Designing a minibinder against a Paenibacillus DinB family protein

The target is a DinB family protein from Paenibacillus, possibly a single domain of it. Its site combines helices rich in aromatic side chains with neighbouring loops.

Target sequence: MTTQAAKNELLNQFREWTSYVRDLESLDWTKPLNEGKWSVHGLVSHLMMWDKYFWERAIQPISQDQPLSLQELDFDEFNREAVEFGHSKSKSELIELAVYYRRLILEAIEGMDEAKLNQTYGEFTIESYLRDFIWHDQHHRSQIEERKAYLV

Starting binder, 91 residues: NSSSKVEELKLYAKERAKKIKNEKVRKRIFEALDKFFSKRNLEDLLDERVFEYFIYLIDRFFDNLIFKGEKNVTKYAVLYIFLKIFMIISQ

Structure prediction before any mutation:
Amino acid sequence: MTTQAAKNELLNQFREWTSYVRDLESLDWTKPLNEGKWSVHGLVSHLMMWDKYFWERAIQPISQDQPLSLQELDFDEFNREAVEFGHSKSKSELIELAVYYRRLILEAIEGMDEAKLNQTYGEFTIESYLRDFIWHDQHHRSQIEERKAYLV
Amino acid sequence: NSSSKVEELKLYAKERAKKIKNEKVRKRIFEALDKFFSKRNLEDLLDERVFEYFIYLIDRFFDNLIFKGEKNVTKYAVLYIFLKIFMIISQ
Repeated sequence: MTTQAAKNELLNQFREWTSYVRDLESLDWTKPLNEGKWSVHGLVSHLMMWDKYFWERAIQPISQDQPLSLQELDFDEFNREAVEFGHSKSKSELIELAVYYRRLILEAIEGMDEAKLNQTYGEFTIESYLRDFIWHDQHHRSQIEERKAYLV
Repeated sequence: NSSSKVEELKLYAKERAKKIKNEKVRKRIFEALDKFFSKRNLEDLLDERVFEYFIYLIDRFFDNLIFKGEKNVTKYAVLYIFLKIFMIISQ
């Protein structure tokens, strides 16, 4: 089995979010998806802000052979701040940011060889990072798809 | 019968943690688990897919701990698992 084929498949799946988020443009982004849940606006900002965090503190440093700077966070507060940040942005601006940070990560990983893809960085590899974030994308996409009729 | 998916997950993680031989590592893991499971809204977020993914993350953490040796665990390793869980469980 070639690990380049696995890398390409994971990168294709990870890239799908950029097309998906653009396809959301026509929906109502302001309604909560369900009682006590975020809106589409909040979810997109949430995913974008985690992409920005991992870009700055893990993926970009890895691509430059620099140490990671992941931090101990209050995760509930990070998520609340991410949603609040999104409210300062228009739908169009938020789509651009989401695509921008996702593409930075994609381009950096595309440039990594198999040795770097399999190297352990603390508790993750690039492969496990991609698999986890693809799962995370799919989790939130299913929340949106379940409610899509109510967002038109 | 008082079991819920949250109680099942908590018990599963704690049973894995009990097998950690290093007392400092075991205590740190139990403290992190207790802090994580004190959140009230977790019941509202667990469906079968999320539950299965949490089991996978727990297994991956403890399997890696065994592979790398317990003395190599840092405080960030435990928090990294729960960082991923919080990223996955949006509100």

All structures and binding effects here are model predictions, not experimental findings. Each variant is built on and compared with the template, the best design so far. Mutations always refer to the binder.

1. Problem: What does K68R/L79R, in helices 3 and 4, do? Solution: Computed binding is essentially unchanged, so the template stays. Lys68 only grazed the target, whereas Arg68 forms a salt bridge with target Glu123. Arg79 keeps leucine's contact with target Glu72, reaches Phe75 and hydrogen-bonds to the Leu73 backbone. The added contacts bring no net predicted gain.

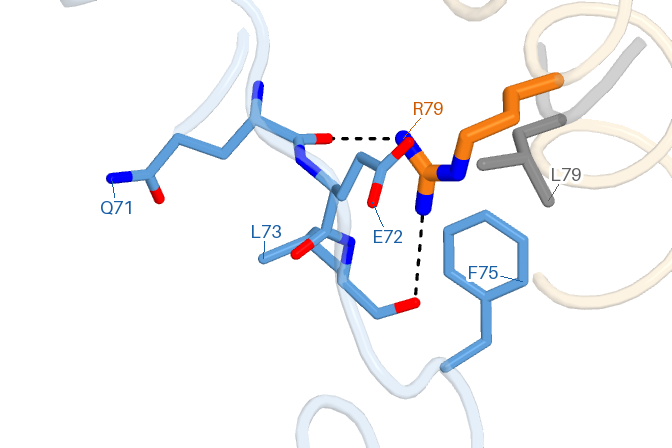
L79R near target Glu72, Leu73 and Phe75, with the old side chain gray, the new one orange and target residues blue. In every panel, a dashed line is a polar contact in that particular model; a bond that most other predictions lack is treated as absent in the text.

2. Problem: How does R49Y/L83M, in helices 3 and 4, fare? Solution: It underperforms in silico and is dropped. Tyr49 lies against target Trp135, as arginine did, and adds a hydrogen bond to it. Met83 keeps leucine's contacts with target Trp50, Phe54 and Phe75 and adds Tyr53. The lost charge at 49 may matter, but the mutations are not separated.

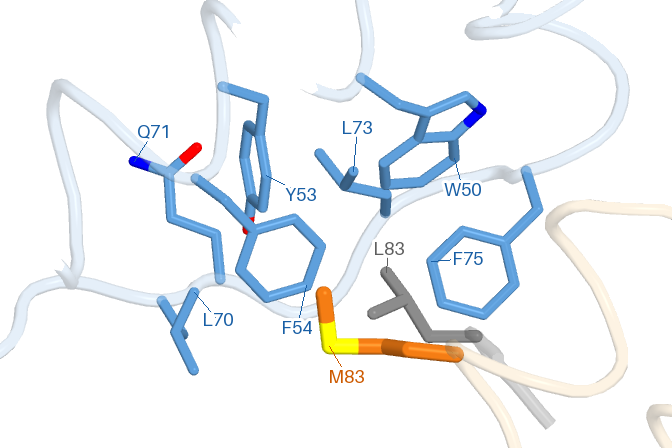
L83M among target Trp50, Tyr53, Phe54 and Phe75.

3. Problem: What happens with R49F alone? Solution: Computed binding goes down, and Arg49 stays. Arginine rested on target Trp135, while phenylalanine hardly reaches it. A long, positively charged side chain may suit the electron-rich tryptophan ring better than a rigid aromatic one.

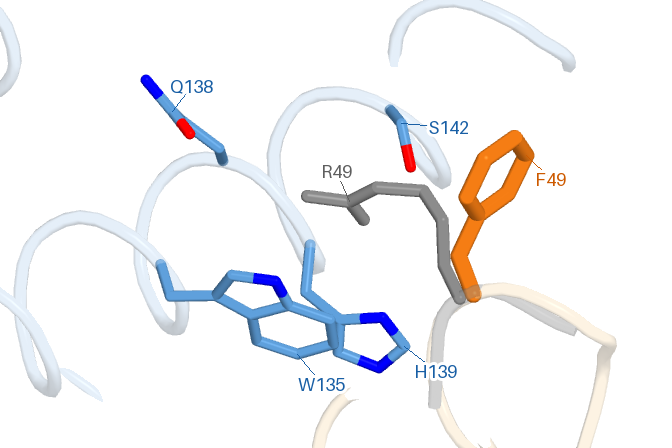
R49F beside target Trp135, Gln138 and His139.

4. Problem: How does R49M/L79E compare? Solution: The variant comes out behind in the prediction and is discarded. Met49 preserves the contact with target Trp135, but without a charge. Glu79 replaces a neutral neighbour of target Glu72 with a like charge, and binder Tyr53 loses its packing against target Asp132. Either mutation could be responsible.

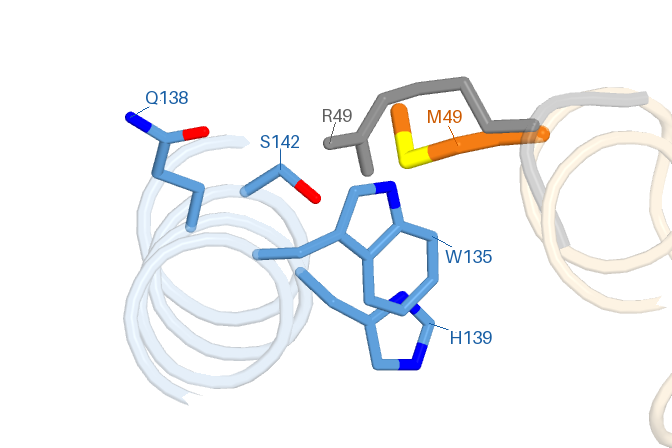
R49M beside target Trp135, Gln138 and His139.

5. Problem: What follows from L45D/F86Y, in a loop and helix 4? Solution: The prediction is about level, leaving the template in place. Asp45 turns a glancing contact with target Lys37 into a salt bridge. Tyr86 gives up phenylalanine's contacts with target Phe75 and Asp76 and only brushes Trp135. A gain and a loss may cancel.

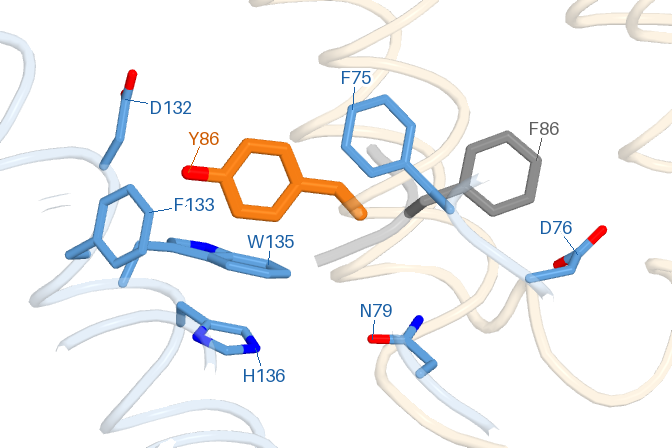
F86Y with target Phe75, Asp76 and Trp135.

6. Problem: What is the effect of L57K/M87N, in helices 3 and 4? Solution: This pair underperforms in silico and is not kept. Unlike leucine, Lys57 engages target Asp132, but binder Arg60 loses its own salt bridge there. Asn87 hydrogen-bonds to target Trp50 and Asn79, while giving up methionine's contacts with Phe54 and Phe133 and backbone hydrogen bonds to His46 and His136. A short polar side chain probably fills this aromatic pocket poorly.

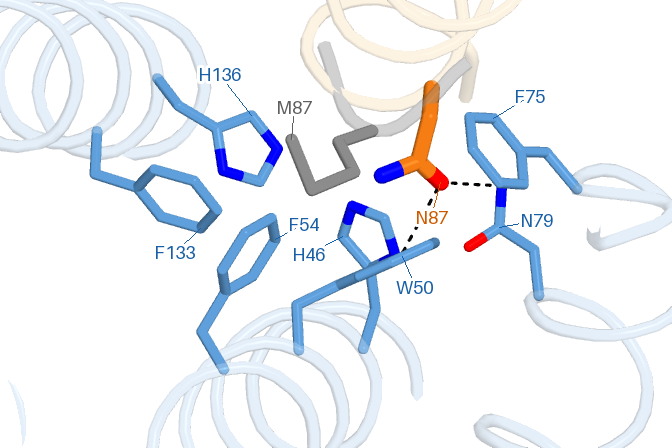
M87N among target His46, Trp50, Phe54, Asn79 and Phe133.

7. Problem: How does A77D/L83M, both in helix 4, perform? Solution: Computed binding goes up, making this the new template. Where alanine simply touched target Glu123, Asp77 hydrogen-bonds to its backbone. The longer, flexible Met83 adds target Tyr53 and Leu70 to leucine's contacts. Binder Leu79 also reaches target Leu70 and Gln71, and binder Asp44 pairs with target Lys37. Since L83M also appeared in variant 2, it does not guarantee a gain, and neither mutation is isolated.

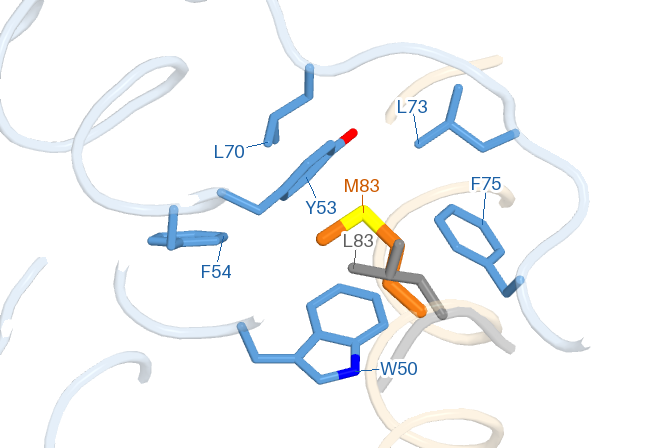
L83M with target Trp50, Tyr53, Phe54, Leu70 and Phe75.

8. Problem: What does N64K/I89M, in helix 3 and the terminal loop, do? Solution: It comes out behind in the prediction, so the template stands. Lys64 lies against target Glu123, which asparagine only skimmed, and hydrogen-bonds to the Gly122 backbone. Met89 brushes target Trp38 and Asn79, where isoleucine had no lasting contact. Binder Asp44 loses its salt bridge, but the contacts offer no clear explanation.

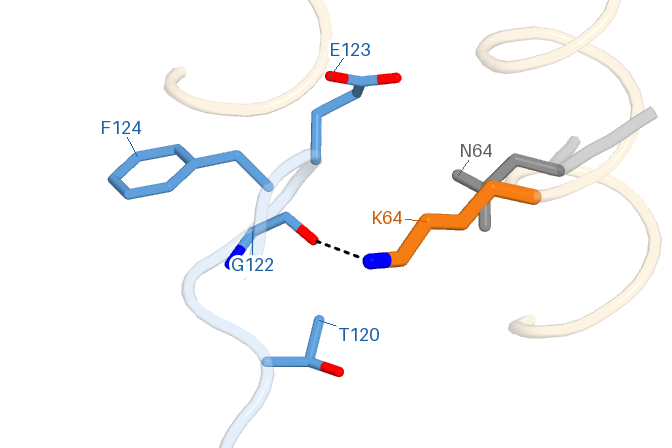
N64K near target Gly122 and Glu123.

9. Problem: How does F61Y/D77E, in helices 3 and 4, compare? Solution: Computed binding falls, and both mutations are dropped. Tyr61 meets target Glu123 more fully than phenylalanine did. Glu77 loses aspartate's backbone hydrogen bond and brings its charge close to Glu123, while binder Leu79 lets go of target Leu70, Gln71 and Phe75. The longer acid may fit this loop less well.

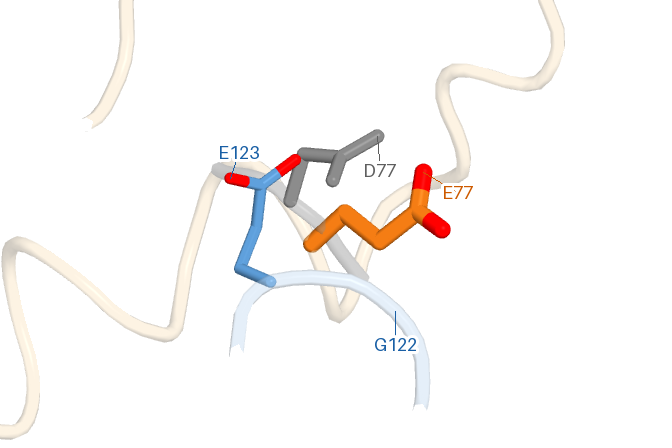
D77E beside target Gly122 and Glu123.

10. Problem: What happens with L79H alone? Solution: The variant underperforms in silico, so Leu79 remains. Histidine hydrogen-bonds to the backbone of target Gln71 and Leu73 but loses leucine's contact with Leu70. Binder Met83 also parts from target Tyr53, and binder Asp77 sits near the like charge of target Glu123. The new hydrogen bonds apparently do not repay these changes.

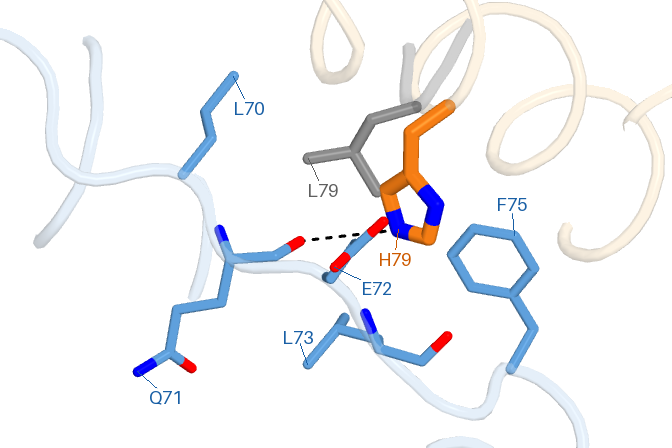
L79H with target Leu70, Gln71, Leu73 and Phe75.

11. Problem: What comes of V50T/Y76I, in helices 3 and 4? Solution: Computed binding goes down, and the template is retained. Thr50, like valine, only skims target Trp135 and His139. Ile76 settles against target Leu70 and Gln71, where tyrosine made little contact, but binder Leu79 loses Leu70 and Asp44 loses its salt bridge. Ile76 may simply displace its neighbour.

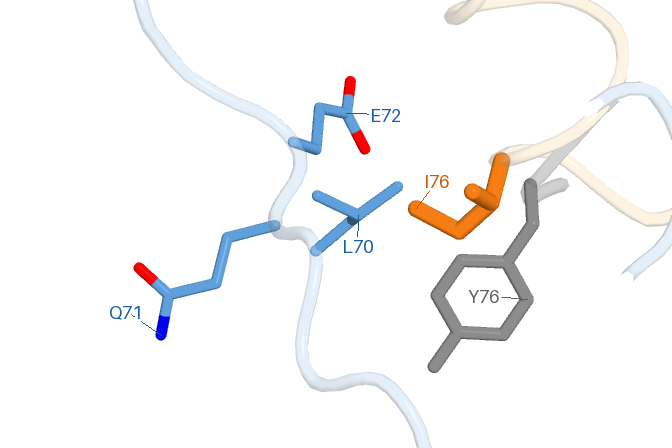
Y76I near target Leu70 and Gln71.

12. Problem: How does V50K/R60E, both in helix 3, fare? Solution: It comes out far behind in the prediction and is discarded. The binder cannot be placed reliably, so its new contacts are unknown. Glu60 removes arginine's salt bridge with target Asp132 and could repel it, while Lys50 puts a long, charged chain where valine bordered target Trp135 and His139. Either could contribute.

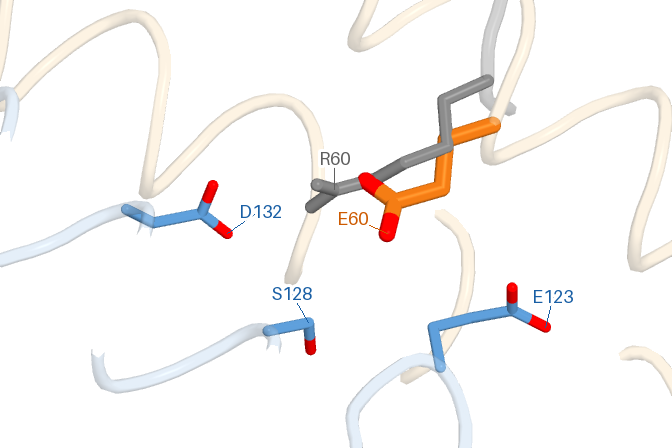
R60E with target Glu123, Ser128 and Asp132.

13. Problem: What does K84L, in helix 4, do? Solution: It outperforms in silico and becomes the template. Lysine touched target Asp132 without forming a salt bridge. Leucine keeps that contact and adds Phe133, suggesting that this spot suits a hydrophobic side chain. Elsewhere, binder Lys39 pairs with target Asp76, and binder Asp44 trades its salt bridge with target Lys37 for a backbone hydrogen bond.

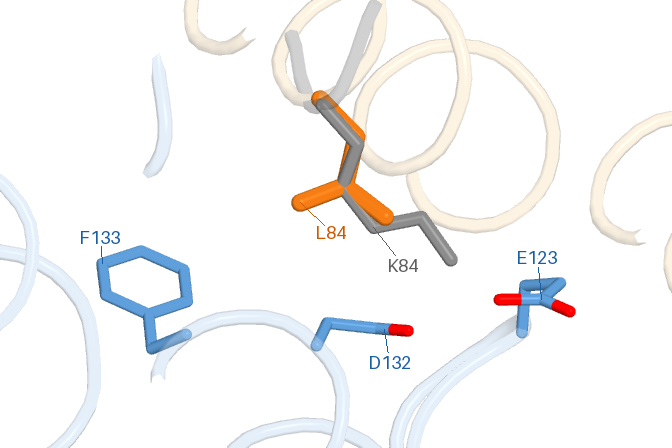
K84L beside target Asp132 and Phe133.

14. Problem: How does Y76L/I89F, in helix 4 and the terminal loop, compare? Solution: The pair comes out ahead in the prediction and is carried forward. In the template, Tyr76 touches target Leu68 and Leu70 and hydrogen-bonds to the Leu68 backbone. Leu76 instead spans Leu70, Tyr121 and Gly122. Phe89 just grazes target Asn79, where isoleucine had no stable partner. Although binder Met83 and Met87 shed some contacts, leucine's reach across both target loops may help; it is not tested alone.

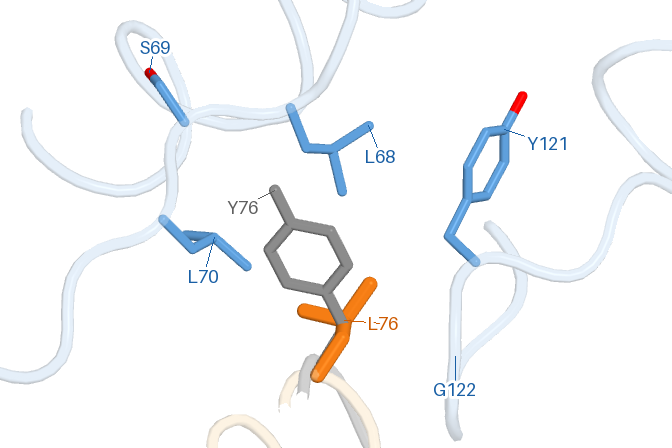
Y76L among target Leu68, Leu70, Tyr121 and Gly122.

15. Problem: What is the effect of L79H/F82L, both in helix 4? Solution: Computed binding drops, and the template stays. His79 again exchanges contact with target Leu70 for hydrogen bonds to the Gln71 and Leu73 backbone. Leu82 reaches target Phe75, unlike phenylalanine, and binder Arg40 replaces Lys39 as the partner of target Asp76. Variant 10 makes histidine the likelier cause.

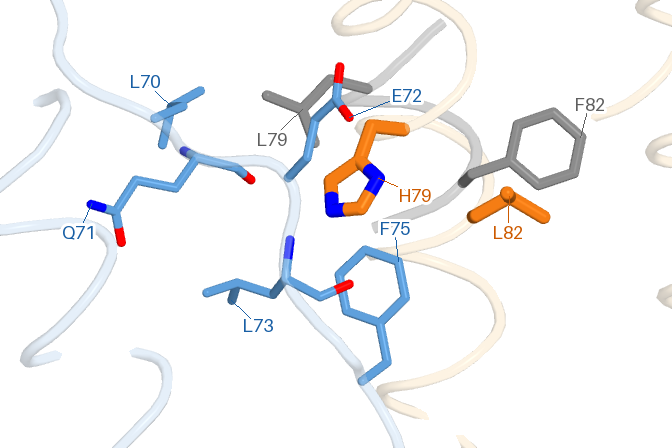
L79H/F82L near target Leu70, Gln71, Leu73 and Phe75.

The best design is variant 14, carrying Y76L/A77D/L83M/K84L/I89F. It far outperforms the starting binder in silico, with a confidently predicted interface.

Final sequence: NSSSKVEELKLYAKERAKKIKNEKVRKRIFEALDKFFSKRNLEDLLDERVFEYFIYLIDRFFDNLIFKGEKNVTKLDVLYIFMLIFMIFSQ

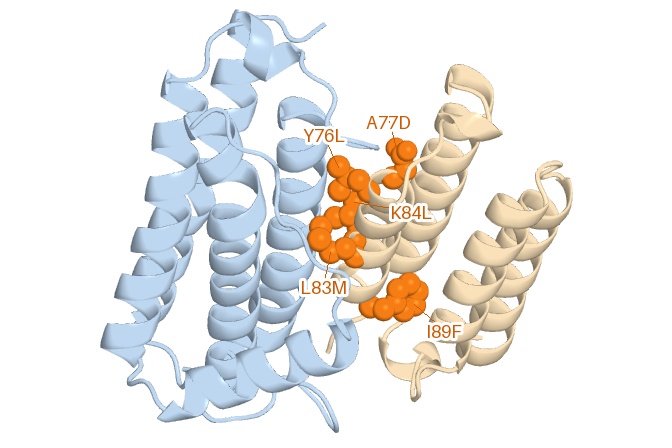
The final complex, with the target pale blue, the binder pale orange and side chains that differ from the start as orange spheres.

The predictions favor a largely hydrophobic face on binder helix 4. Met83, Leu84 and Met87, alongside Tyr80, cover the aromatic patch of target Trp50, Phe54, Phe75 and Phe133. Leucines at 76 and 79 meet the loop around target Leu70, and the short Asp77 hydrogen-bonds to the target Glu123 backbone. On helix 3, they favor Arg49 against target Trp135, with Tyr53 and Arg60 engaging target Asp132.

They disfavor phenylalanine at 49 and histidine at 79. Evidence from paired mutations also cautions against tyrosine or methionine at 49, glutamate at 60, 77 or 79, lysine at 50 and asparagine at 87. Extra salt bridges and hydrogen bonds often bring no computed gain, especially when existing contacts are lost along the way.